Designing a Minibinder for a Ramlibacter Response Regulator

Let's begin with the surface our binder covers. It is a largely hydrophobic patch of helices and loops, with a few charged side chains, on a response regulator transcription factor from Ramlibacter. Every structure and outcome here is a computed prediction, and none comes from an assay.

Here is the target: MIAPNLFPATRQAALPARAMARSVKSVVLADDHDLVRAGIQGLIELLPDVEVIAQARSGEELLALLERVRPDLVVTDIGMPGIDGVEAVTRIRARHPSLPILVLSMFDSAEMVQRAVASGANGYLTKSAAPHELQHAIGVMLTTGSYFNAAVARLLMHRVDALADDGLTDRQQEVLSLLASGLSSKEIAFQLKLSPKTIDVHRARIMERLDLRDVASLTRYAVRRGLVKA

And here is the starting binder: MSEEEERRRRAREAIINLIRSIIRSLERRMEEAGGSLTFEEFKEALDVIARLWDLASDNTSGVEAFIELYRRWEEQ

Modelled complex:
């Protein structure tokens, strides 16, 4: 397999005075691919006064490491083997409320961003990001504790644009069309080769979403704040 | 098209435009701050977006179909 080089050559930076600066920031780096992890370590250690003090190849290793090492920043791949990477971040956050966590992901999706942030990640970056973007993100994470860039906002916008153009999945559209035609749950289940209980679950979830009070409240808020013109 | 259908269509459009406005505001702040938006601010925005996303993800025809089915249930 010939993979594209996601991590270009390191910058030509010299750090001759590193021993003179005593405020060295520590990073724990987690990624399951040795070459990728070595490349990321190289980019991190080109930053002045930043050092990778430990590495992990899985979420379980990362969790165990953090019981005995106190870094200033965790940089972790979310796609490592073992426990779900989002679950790993959740567990780290439960034990380390203030520890900055930068998630690296192979995936460019609004869903993954939302899951990572909900789990407690303070920063998000795709692995396709330029080397200088990773270095910048690490610097910002070490000084302010959070990093989210315009690329993340663009991922969120792409999801919204997909919603505007494409609604239900083909299966969801088919179920709803049959309901609108007057078919019973049993008839729909037979026609689609699904259980009637599956159809009933879909109906219950849609009824929960038909809370028009929430929509009206949000719309009034948007008009009051000037986000939407009347 | 009924007045109720038009109201729902306008509500969906309003929800989508609100989501866009929030994301544009986030984008501007991220660019101005070099990516240093606070975690709490970003998480709150994402939570609002997720709720709006759930409401707006229903297809207009699908929402109307379930409202019609719901009305039939109430008449039983």
């Amino acid at each position: 397999m010939i993979a594209p080089n996601l991590f270009p050559a390191t910058r030509q930076a010299a750090l001759p005075a590193r021993a003179m600066a005593r405020s060295v920031k520590s990073v724990v780096l987690a990624d399951d691919h040795d070459l990728v992890r070595a490349g990321i370590q190289g980019l991190i250690e080109l930053l002045p006064d930043v050092e990778v003090i430990a590495q992990a190849r899985s979420g379980e290793e990362l969790l165990a490491l953090l019981e005995r090492v106190r870094p200033d920043l965790v940089v972790t791949d979310i796609g490592m083997p073992g426990i779900d990477g989002v679950e790993a971040v959740t567990r780290i956050r439960a034990r380390h409320p203030s520890l900055p966590i930068l998630v690296l992901s192979m995936f460019d999706s609004a869903e993954m961003v939302q899951r990572a942030v909900a789990s407690g990640a303070n920063g998000y970056l795709t692995k396709s990001a330029a080397p200088h973007e990773l270095q910048h993100a690490i610097g910002v994470m070490l000084t302010t504790g959070s990093y989210f860039n315009a690329a993340v906002a663009r991922l969120l916008m792409h999801r919204v644009d997909a919603l505007a153009d494409d609604g239900l999945t083909d299966r969801q559209q088919e179920v709803l069309s049959l309901l609108a035609s007057g078919l019973s749950s049993k008839e729909i289940a037979f026609q689609l080769k699904l259980s009637p209980k599956t159809i009933d679950v879909h109906r219950a979830r849609i009824m929960e979403r038909l809370d028009l009070r929430d929509v009206a409240s949000l719309t009034r808020y948007a008009v009051r704040r000037g986000l939407v013109k009347a | 098209m009924s007045e109720e259908e038009e109201r729902r269509r306008r509500a969906r459009e309003a929800i989508i435009n609100l989501i866009r406005s929030i994301i544009r505001s986030l984008e501007r702040r991220m660019e101005e701050a070099g990516g240093s938006l606070t975690f709490e601010e970003f998480k709150e925005a994402l939570d609002v977006i997720a709720r709006l996303w759930d409401l707006a993800s229903d297809n207009t025809s699908g929402v109307e179909a379930f409202i019609e089915l719901y009305r039939r249930w109430e008449e039983q």

The binder has three helices and 76 residues, so any residue numbered above 76 is the target's. Its first helix lies along the target from Phe148 to Ala164, its first loop meets the backbone of Phe148, and its second helix covers Val117, Leu156 and Leu163. Each step mutates the best binder so far, which I call the baseline.

We start in the first helix, with glutamate 27 to alanine. For this variant, predicted affinity declines. Glu27 rests on the target's Ala153 and forms a salt bridge with Arg154, whereas alanine only grazes Ala153. The binder also shifts, and its Phe42 leaves Leu156. Losing both reach and charge plausibly costs something, and we keep the baseline.

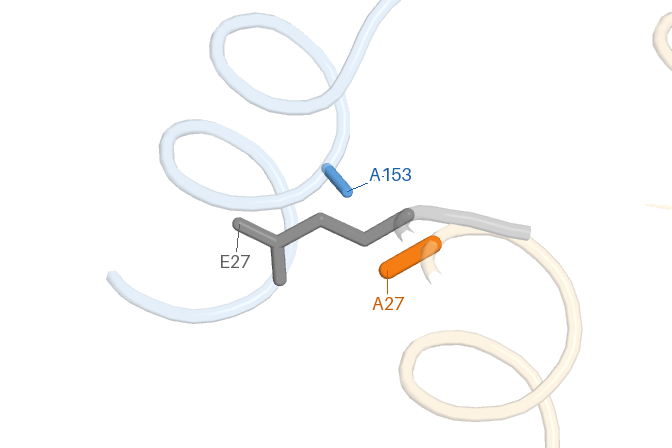
Glutamate 27 to alanine near the target's Ala153, with the old side chain gray, the new one orange and target residues blue. Here and below, any dashes link polar atoms that lie close in one sampled model; the text goes by what most predictions agree on, which may be fewer bonds.

Next comes glycine 35 to aspartate, in the loop. With this mutation applied, predicted binding is reduced. Gly35 makes a backbone hydrogen bond with the target's Phe148, but the variant has no reliable placement to compare. A negative charge may be unwelcome beside these uncharged target residues.

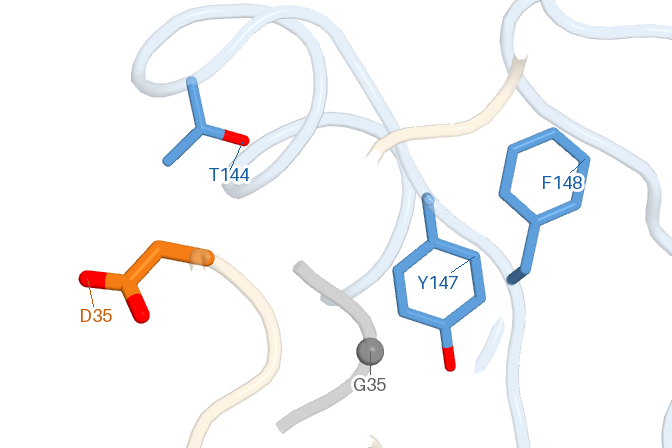
Glycine 35 to aspartate, overlaid on the baseline pose near the target's Thr144, Tyr147 and Phe148.

Now we pair phenylalanine 42 to leucine with alanine 50 to proline, both in the second helix. The predicted effect on affinity is severely detrimental, and no dependable complex emerges. Phe42 sits among the target's Val113, Val117, Phe148, Val152 and Leu156, while Ala50 just brushes Gln114. Proline tends to break helices, which makes it a suspect, but we cannot separate the two mutations.

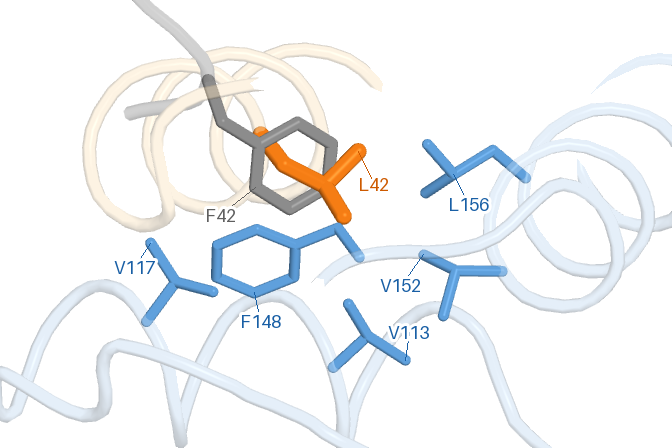
Phenylalanine 42 to leucine, overlaid on the baseline pose among the target's Val113, Val117, Phe148, Val152 and Leu156.

As a result of leucine 37 to serine and phenylalanine 66 to tyrosine, computed affinity roughly holds. Leu37, in the loop, hardly meets the target, while serine hydrogen-bonds through its backbone to Ser146 and Phe148. The neighboring Ser36 gains Tyr147, but Gly35 loses its own bond to Phe148, so this looks like an even trade. Position 66, in the third helix, makes no lasting contact either way. Neither mutation is kept.

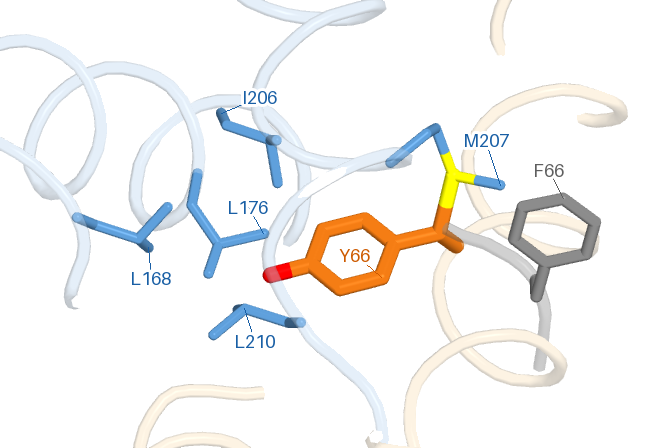
Phenylalanine 66 to tyrosine, with the target's Leu168, Leu176, Ile206, Met207 and Leu210.

Leucine 55 to lysine, in the second helix, is predicted to be unfavorable. Neither side chain holds a steady contact with the target, although the pose shifts. The contacts do not explain this result, and the leucine stays.

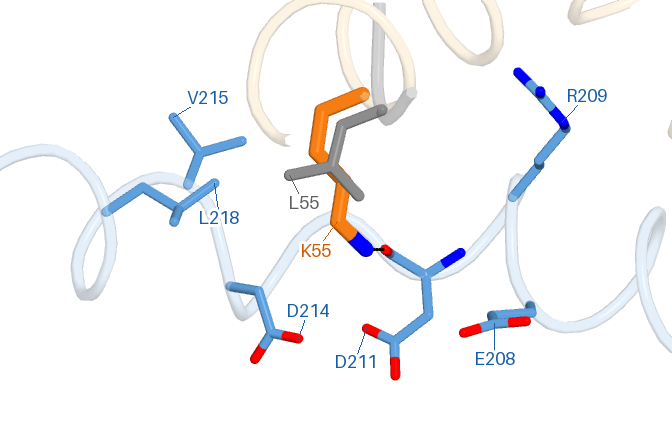
Leucine 55 to lysine, with the target's Glu208, Arg209, Asp211, Asp214, Val215 and Leu218.

In the same helix, the tryptophan 53 to tyrosine variant looks like a better binder than the baseline in the model. Tryptophan lies against the target's Arg159, Val160 and Leu163, and tyrosine keeps Arg159 and Leu163. The binder resettles, with Ile22 reaching Val228, Ser25 hydrogen-bonding to the backbone of Leu227, and Glu41 pairing with Arg225. It gives up the Glu27 salt bridge, the Gly35 backbone bond and Phe42's contact with Val113. Perhaps the smaller ring permits a better overall seating. Tyr53 joins the baseline.

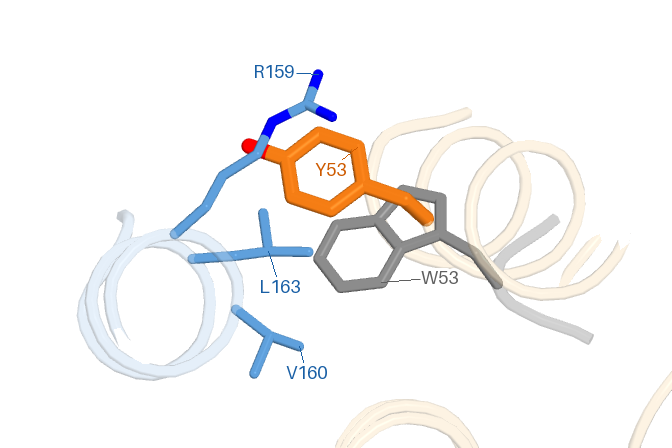
Tryptophan 53 to tyrosine beside the target's Arg159, Val160 and Leu163.

For the variant combining glutamate 4 to tyrosine with methionine 30 to glutamate, both in the first helix, predicted affinity declines sharply. Glu4 has no regular partner on the target, but Met30 lies against Phe148 and Asn149. The variant cannot be placed with confidence. Putting a charge against an aromatic ring is a likely problem, though neither mutation is tested alone.

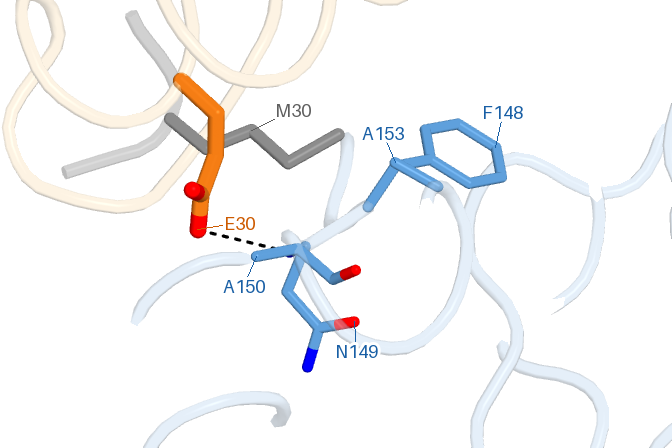
Methionine 30 to glutamate near the target's Phe148, Asn149, Ala150 and Ala153.

With glutamate 27 to glycine and leucine 69 to threonine applied, computed binding is reduced. Like alanine earlier, glycine scarcely reaches the target's Ala153. Position 69, in the third helix, stays out of steady contact. Notice that this baseline already lacks the Arg154 salt bridge, so the glutamate may matter for its packing too. Both new residues are also poorer helix formers, and either could contribute.

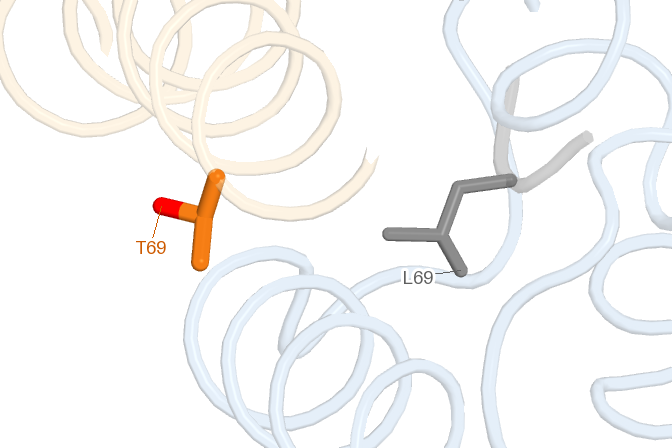
Leucine 69 to threonine, with no target residue close enough to be drawn.

We return to the loop for glycine 35 to asparagine. Here, essentially no effect on affinity is expected. Glycine has no stable contact in this baseline, and asparagine only skims the target's Thr144 and Ser146. Elsewhere, Arg12 gains a salt bridge with Asp166 and Phe42 meets Val117, without a net benefit. The neutral amide seems better tolerated than aspartate was on the starting binder, but the baseline stands.

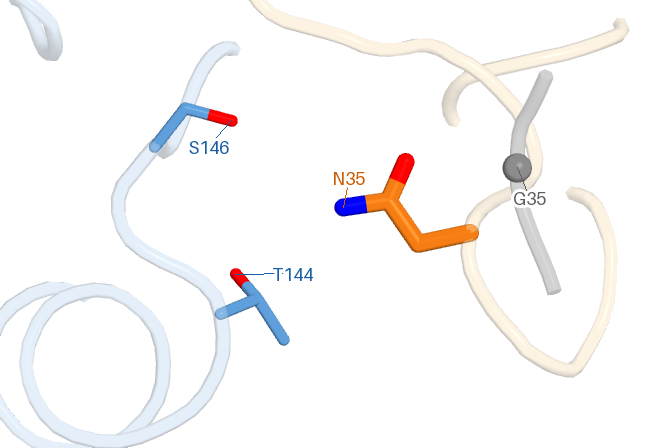
Glycine 35 to asparagine beside the target's Thr144 and Ser146.

As a result of methionine 30 to isoleucine, predicted affinity stays about level. Both hydrophobic side chains cover the target's Phe148 and Asn149. In the shifted pose, Leu37 gains a backbone bond to Ser146 and Phe42 picks up Val117 and Val152, while Glu41 loses Arg225. Isoleucine appears to do the same job, and we stay with methionine.

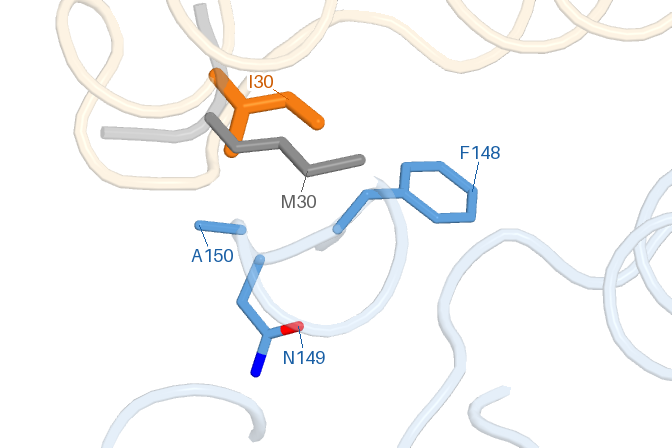
Methionine 30 to isoleucine by the target's Phe148, Asn149 and Ala150.

Phenylalanine 42 to tyrosine, together with tryptophan 73 to methionine, is computed to be strongly unfavorable. Tyrosine keeps the target's Phe148 and adds Val117, but the binder's Phe39 loses Val117, Ala121 and Phe148. The added hydroxyl may crowd this hydrophobic spot and displace its neighbor. Position 73 has no steady target contact, although removing a tryptophan could disturb the binder's own fold.

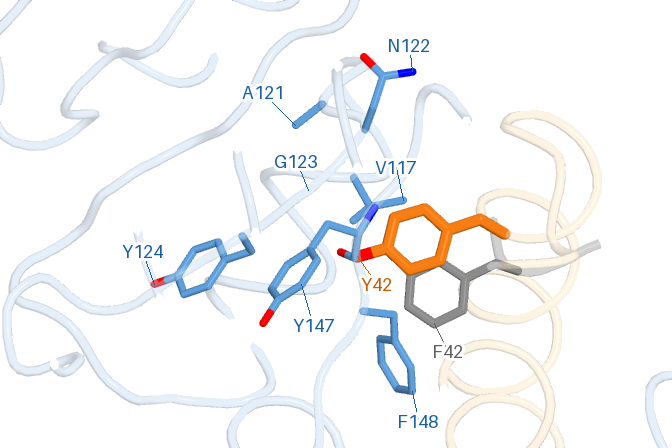
Phenylalanine 42 to tyrosine among target residues including Val117, Ala121, Tyr147 and Phe148.

The variant with isoleucine 49 to methionine and leucine 69 to phenylalanine looks, by prediction, like a worse binder than the baseline. Position 49, in the second helix, trades a glancing touch on the target's Gln114 for one on Leu156. Position 69 still has no consistent partner, and Phe42 gains Val117. These contacts give no clear reason for the decline.

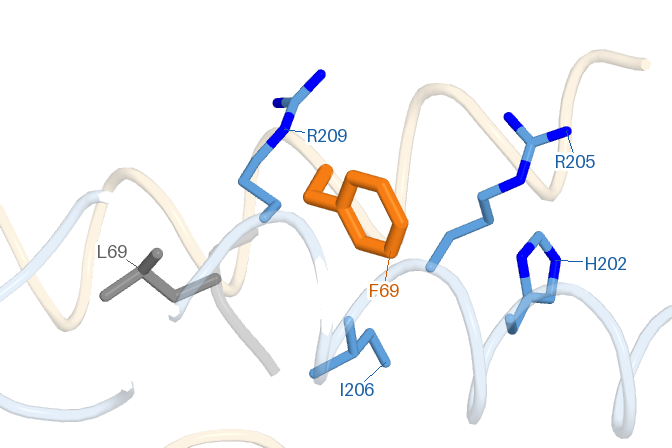
Leucine 69 to phenylalanine, with the target's His202, Arg205, Ile206 and Arg209.

For phenylalanine 39 to arginine, at the start of the second helix, predicted affinity improves. Phenylalanine lies against the target's Val117, Ala121, Asn122, Ser146 and Phe148. Arginine runs along Gly120, Ala121 and Asn122, and hydrogen-bonds to the backbone of Val117, while its own backbone bonds to Ser146. A target helix ends here, and helix ends expose carbonyl oxygens that suit a positively charged donor. That may explain the gain, though the binder also adopts a different pose. We carry Arg39 forward.

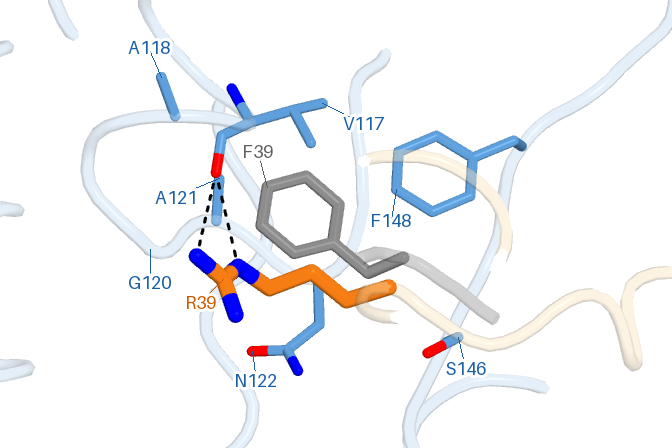
Phenylalanine 39 to arginine, with target residues including Val117, Ala118, Gly120, Ala121 and Asn122.

With glycine 35 to asparagine and leucine 69 to glutamate applied, modelled binding is enhanced. Glycine makes only faint contacts, whereas asparagine now settles against the target's Tyr147, Phe148 and Asn149 and restores the backbone bond to Phe148. Glu69 makes no steady contact. Asparagine alone was neutral earlier, so the gain could reflect the pose that came with Arg39, the glutamate, or both. Both mutations enter the baseline.

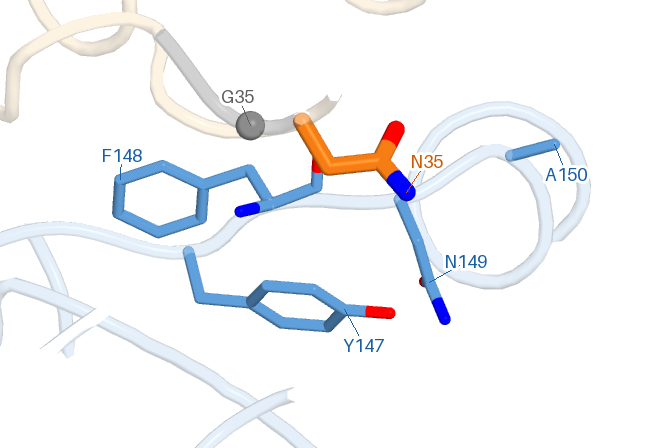
Glycine 35 to asparagine beside the target's Tyr147, Phe148, Asn149 and Ala150.

Now take arginine 7 to leucine with phenylalanine 42 to valine. The computed effect on affinity is beneficial. Position 7, early in the first helix, has no lasting contact before or after. In this baseline Phe42 touches the target's Val113, Val117, Phe148 and Val152, and valine keeps only Phe148. So contacts alone do not account for the gain. A smaller residue might ease the fit here, but leucine belonged to an unfavorable pair on the starting binder, and valine is never tested alone. We keep both mutations.

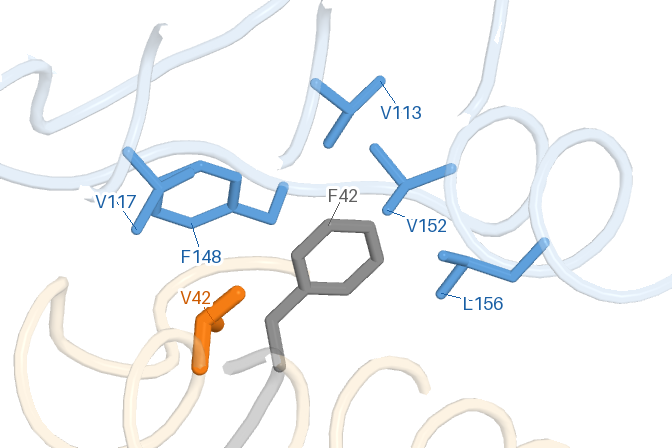
Phenylalanine 42 to valine, with the target's Val113, Val117, Phe148, Val152 and Leu156.

As a result of methionine 30 to isoleucine and alanine 65 to aspartate, predicted affinity decreases steeply. Met30 covers the target's Phe148 and Asn149, Ala65 has no steady contact, and the variant finds no trustworthy pose. Since isoleucine was tolerated earlier, I suspect the aspartate, which could destabilize the third helix. The baseline has changed since then, however, so isoleucine is not cleared.

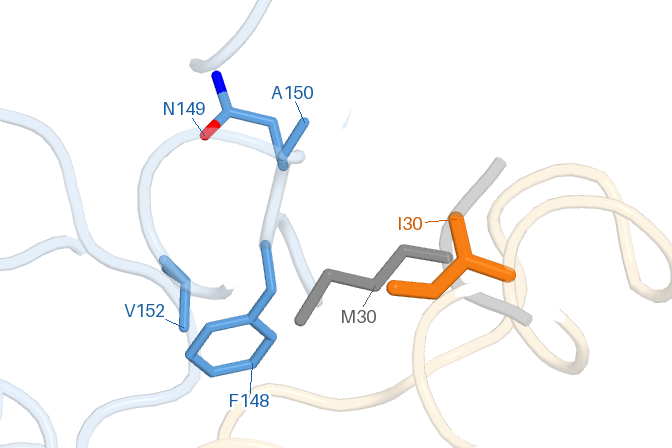
Methionine 30 to isoleucine, overlaid on the baseline pose near the target's Phe148, Asn149, Ala150 and Val152.

Threonine 38 to proline, in the loop, has about no predicted effect. Threonine lightly touches the target's Ser146 and Phe148, and proline brushes only Ser146. Arg12 gains Leu168 and Leu18 gains Thr219, with no overall advantage. A loop can probably accommodate proline more easily than a helix can, but the baseline is unchanged.

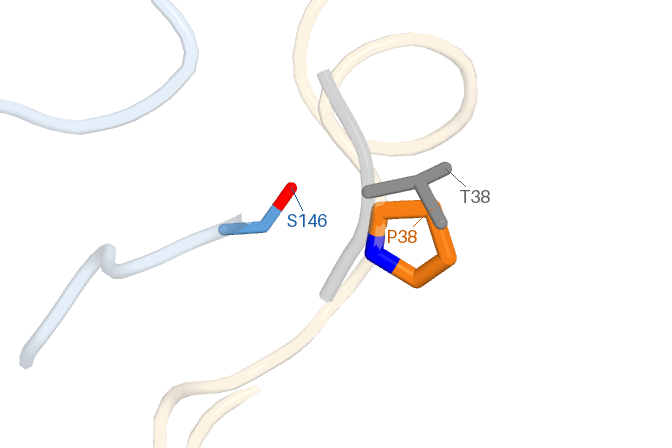
Threonine 38 to proline beside the target's Ser146.

That leaves our best design, which carries Leu7, Asn35, Arg39, Val42, Tyr53 and Glu69. It has a confidently modelled interface and is predicted to bind far better than the starting binder.

Here is its sequence: MSEEEELRRRAREAIINLIRSIIRSLERRMEEAGNSLTREEVKEALDVIARLYDLASDNTSGVEAFIEEYRRWEEQ

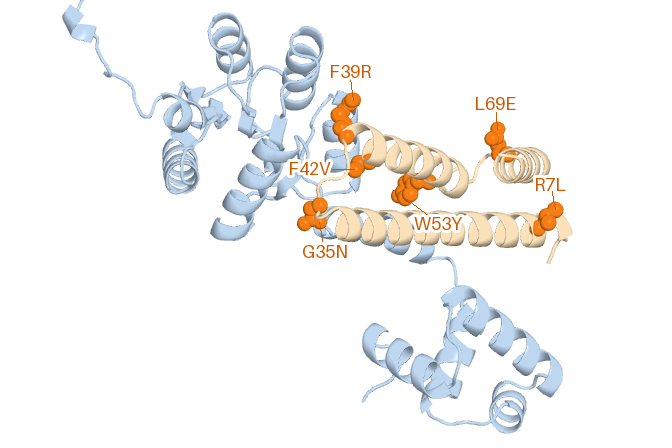
The final complex, with the target pale blue, the binder pale orange and side chains that differ from the start as orange spheres.

So what does this target want? The predictions favor hydrophobic side chains along its central patch, with the binder's Ile16, Ile19, Ile23 and Leu46 covering Ala164, Val160, Met157, Leu156 and Val117. Arg20 pairs with Asp161, and Arg12 bonds to the backbone of Leu163. These positions were never mutated, so their roles rest on the models alone.

Among the positions we varied, the predictions favor arginine at 39 for the backbone of the target's Val117 and Ala118, and tyrosine over tryptophan at 53 against Arg159 and Leu163. They favor a side chain at 27 long enough to rest on Ala153, and, around Phe148, a hydrophobic residue at 30, asparagine at 35 and valine at 42, the latter two supported only in combination with other mutations. They disfavor aspartate at 35, alanine at 27 and lysine at 55. With less certainty, because the mutations came in pairs, they also argue against glutamate at 30, tyrosine at 42, and proline or aspartate within a helix at 50 and 65, respectively.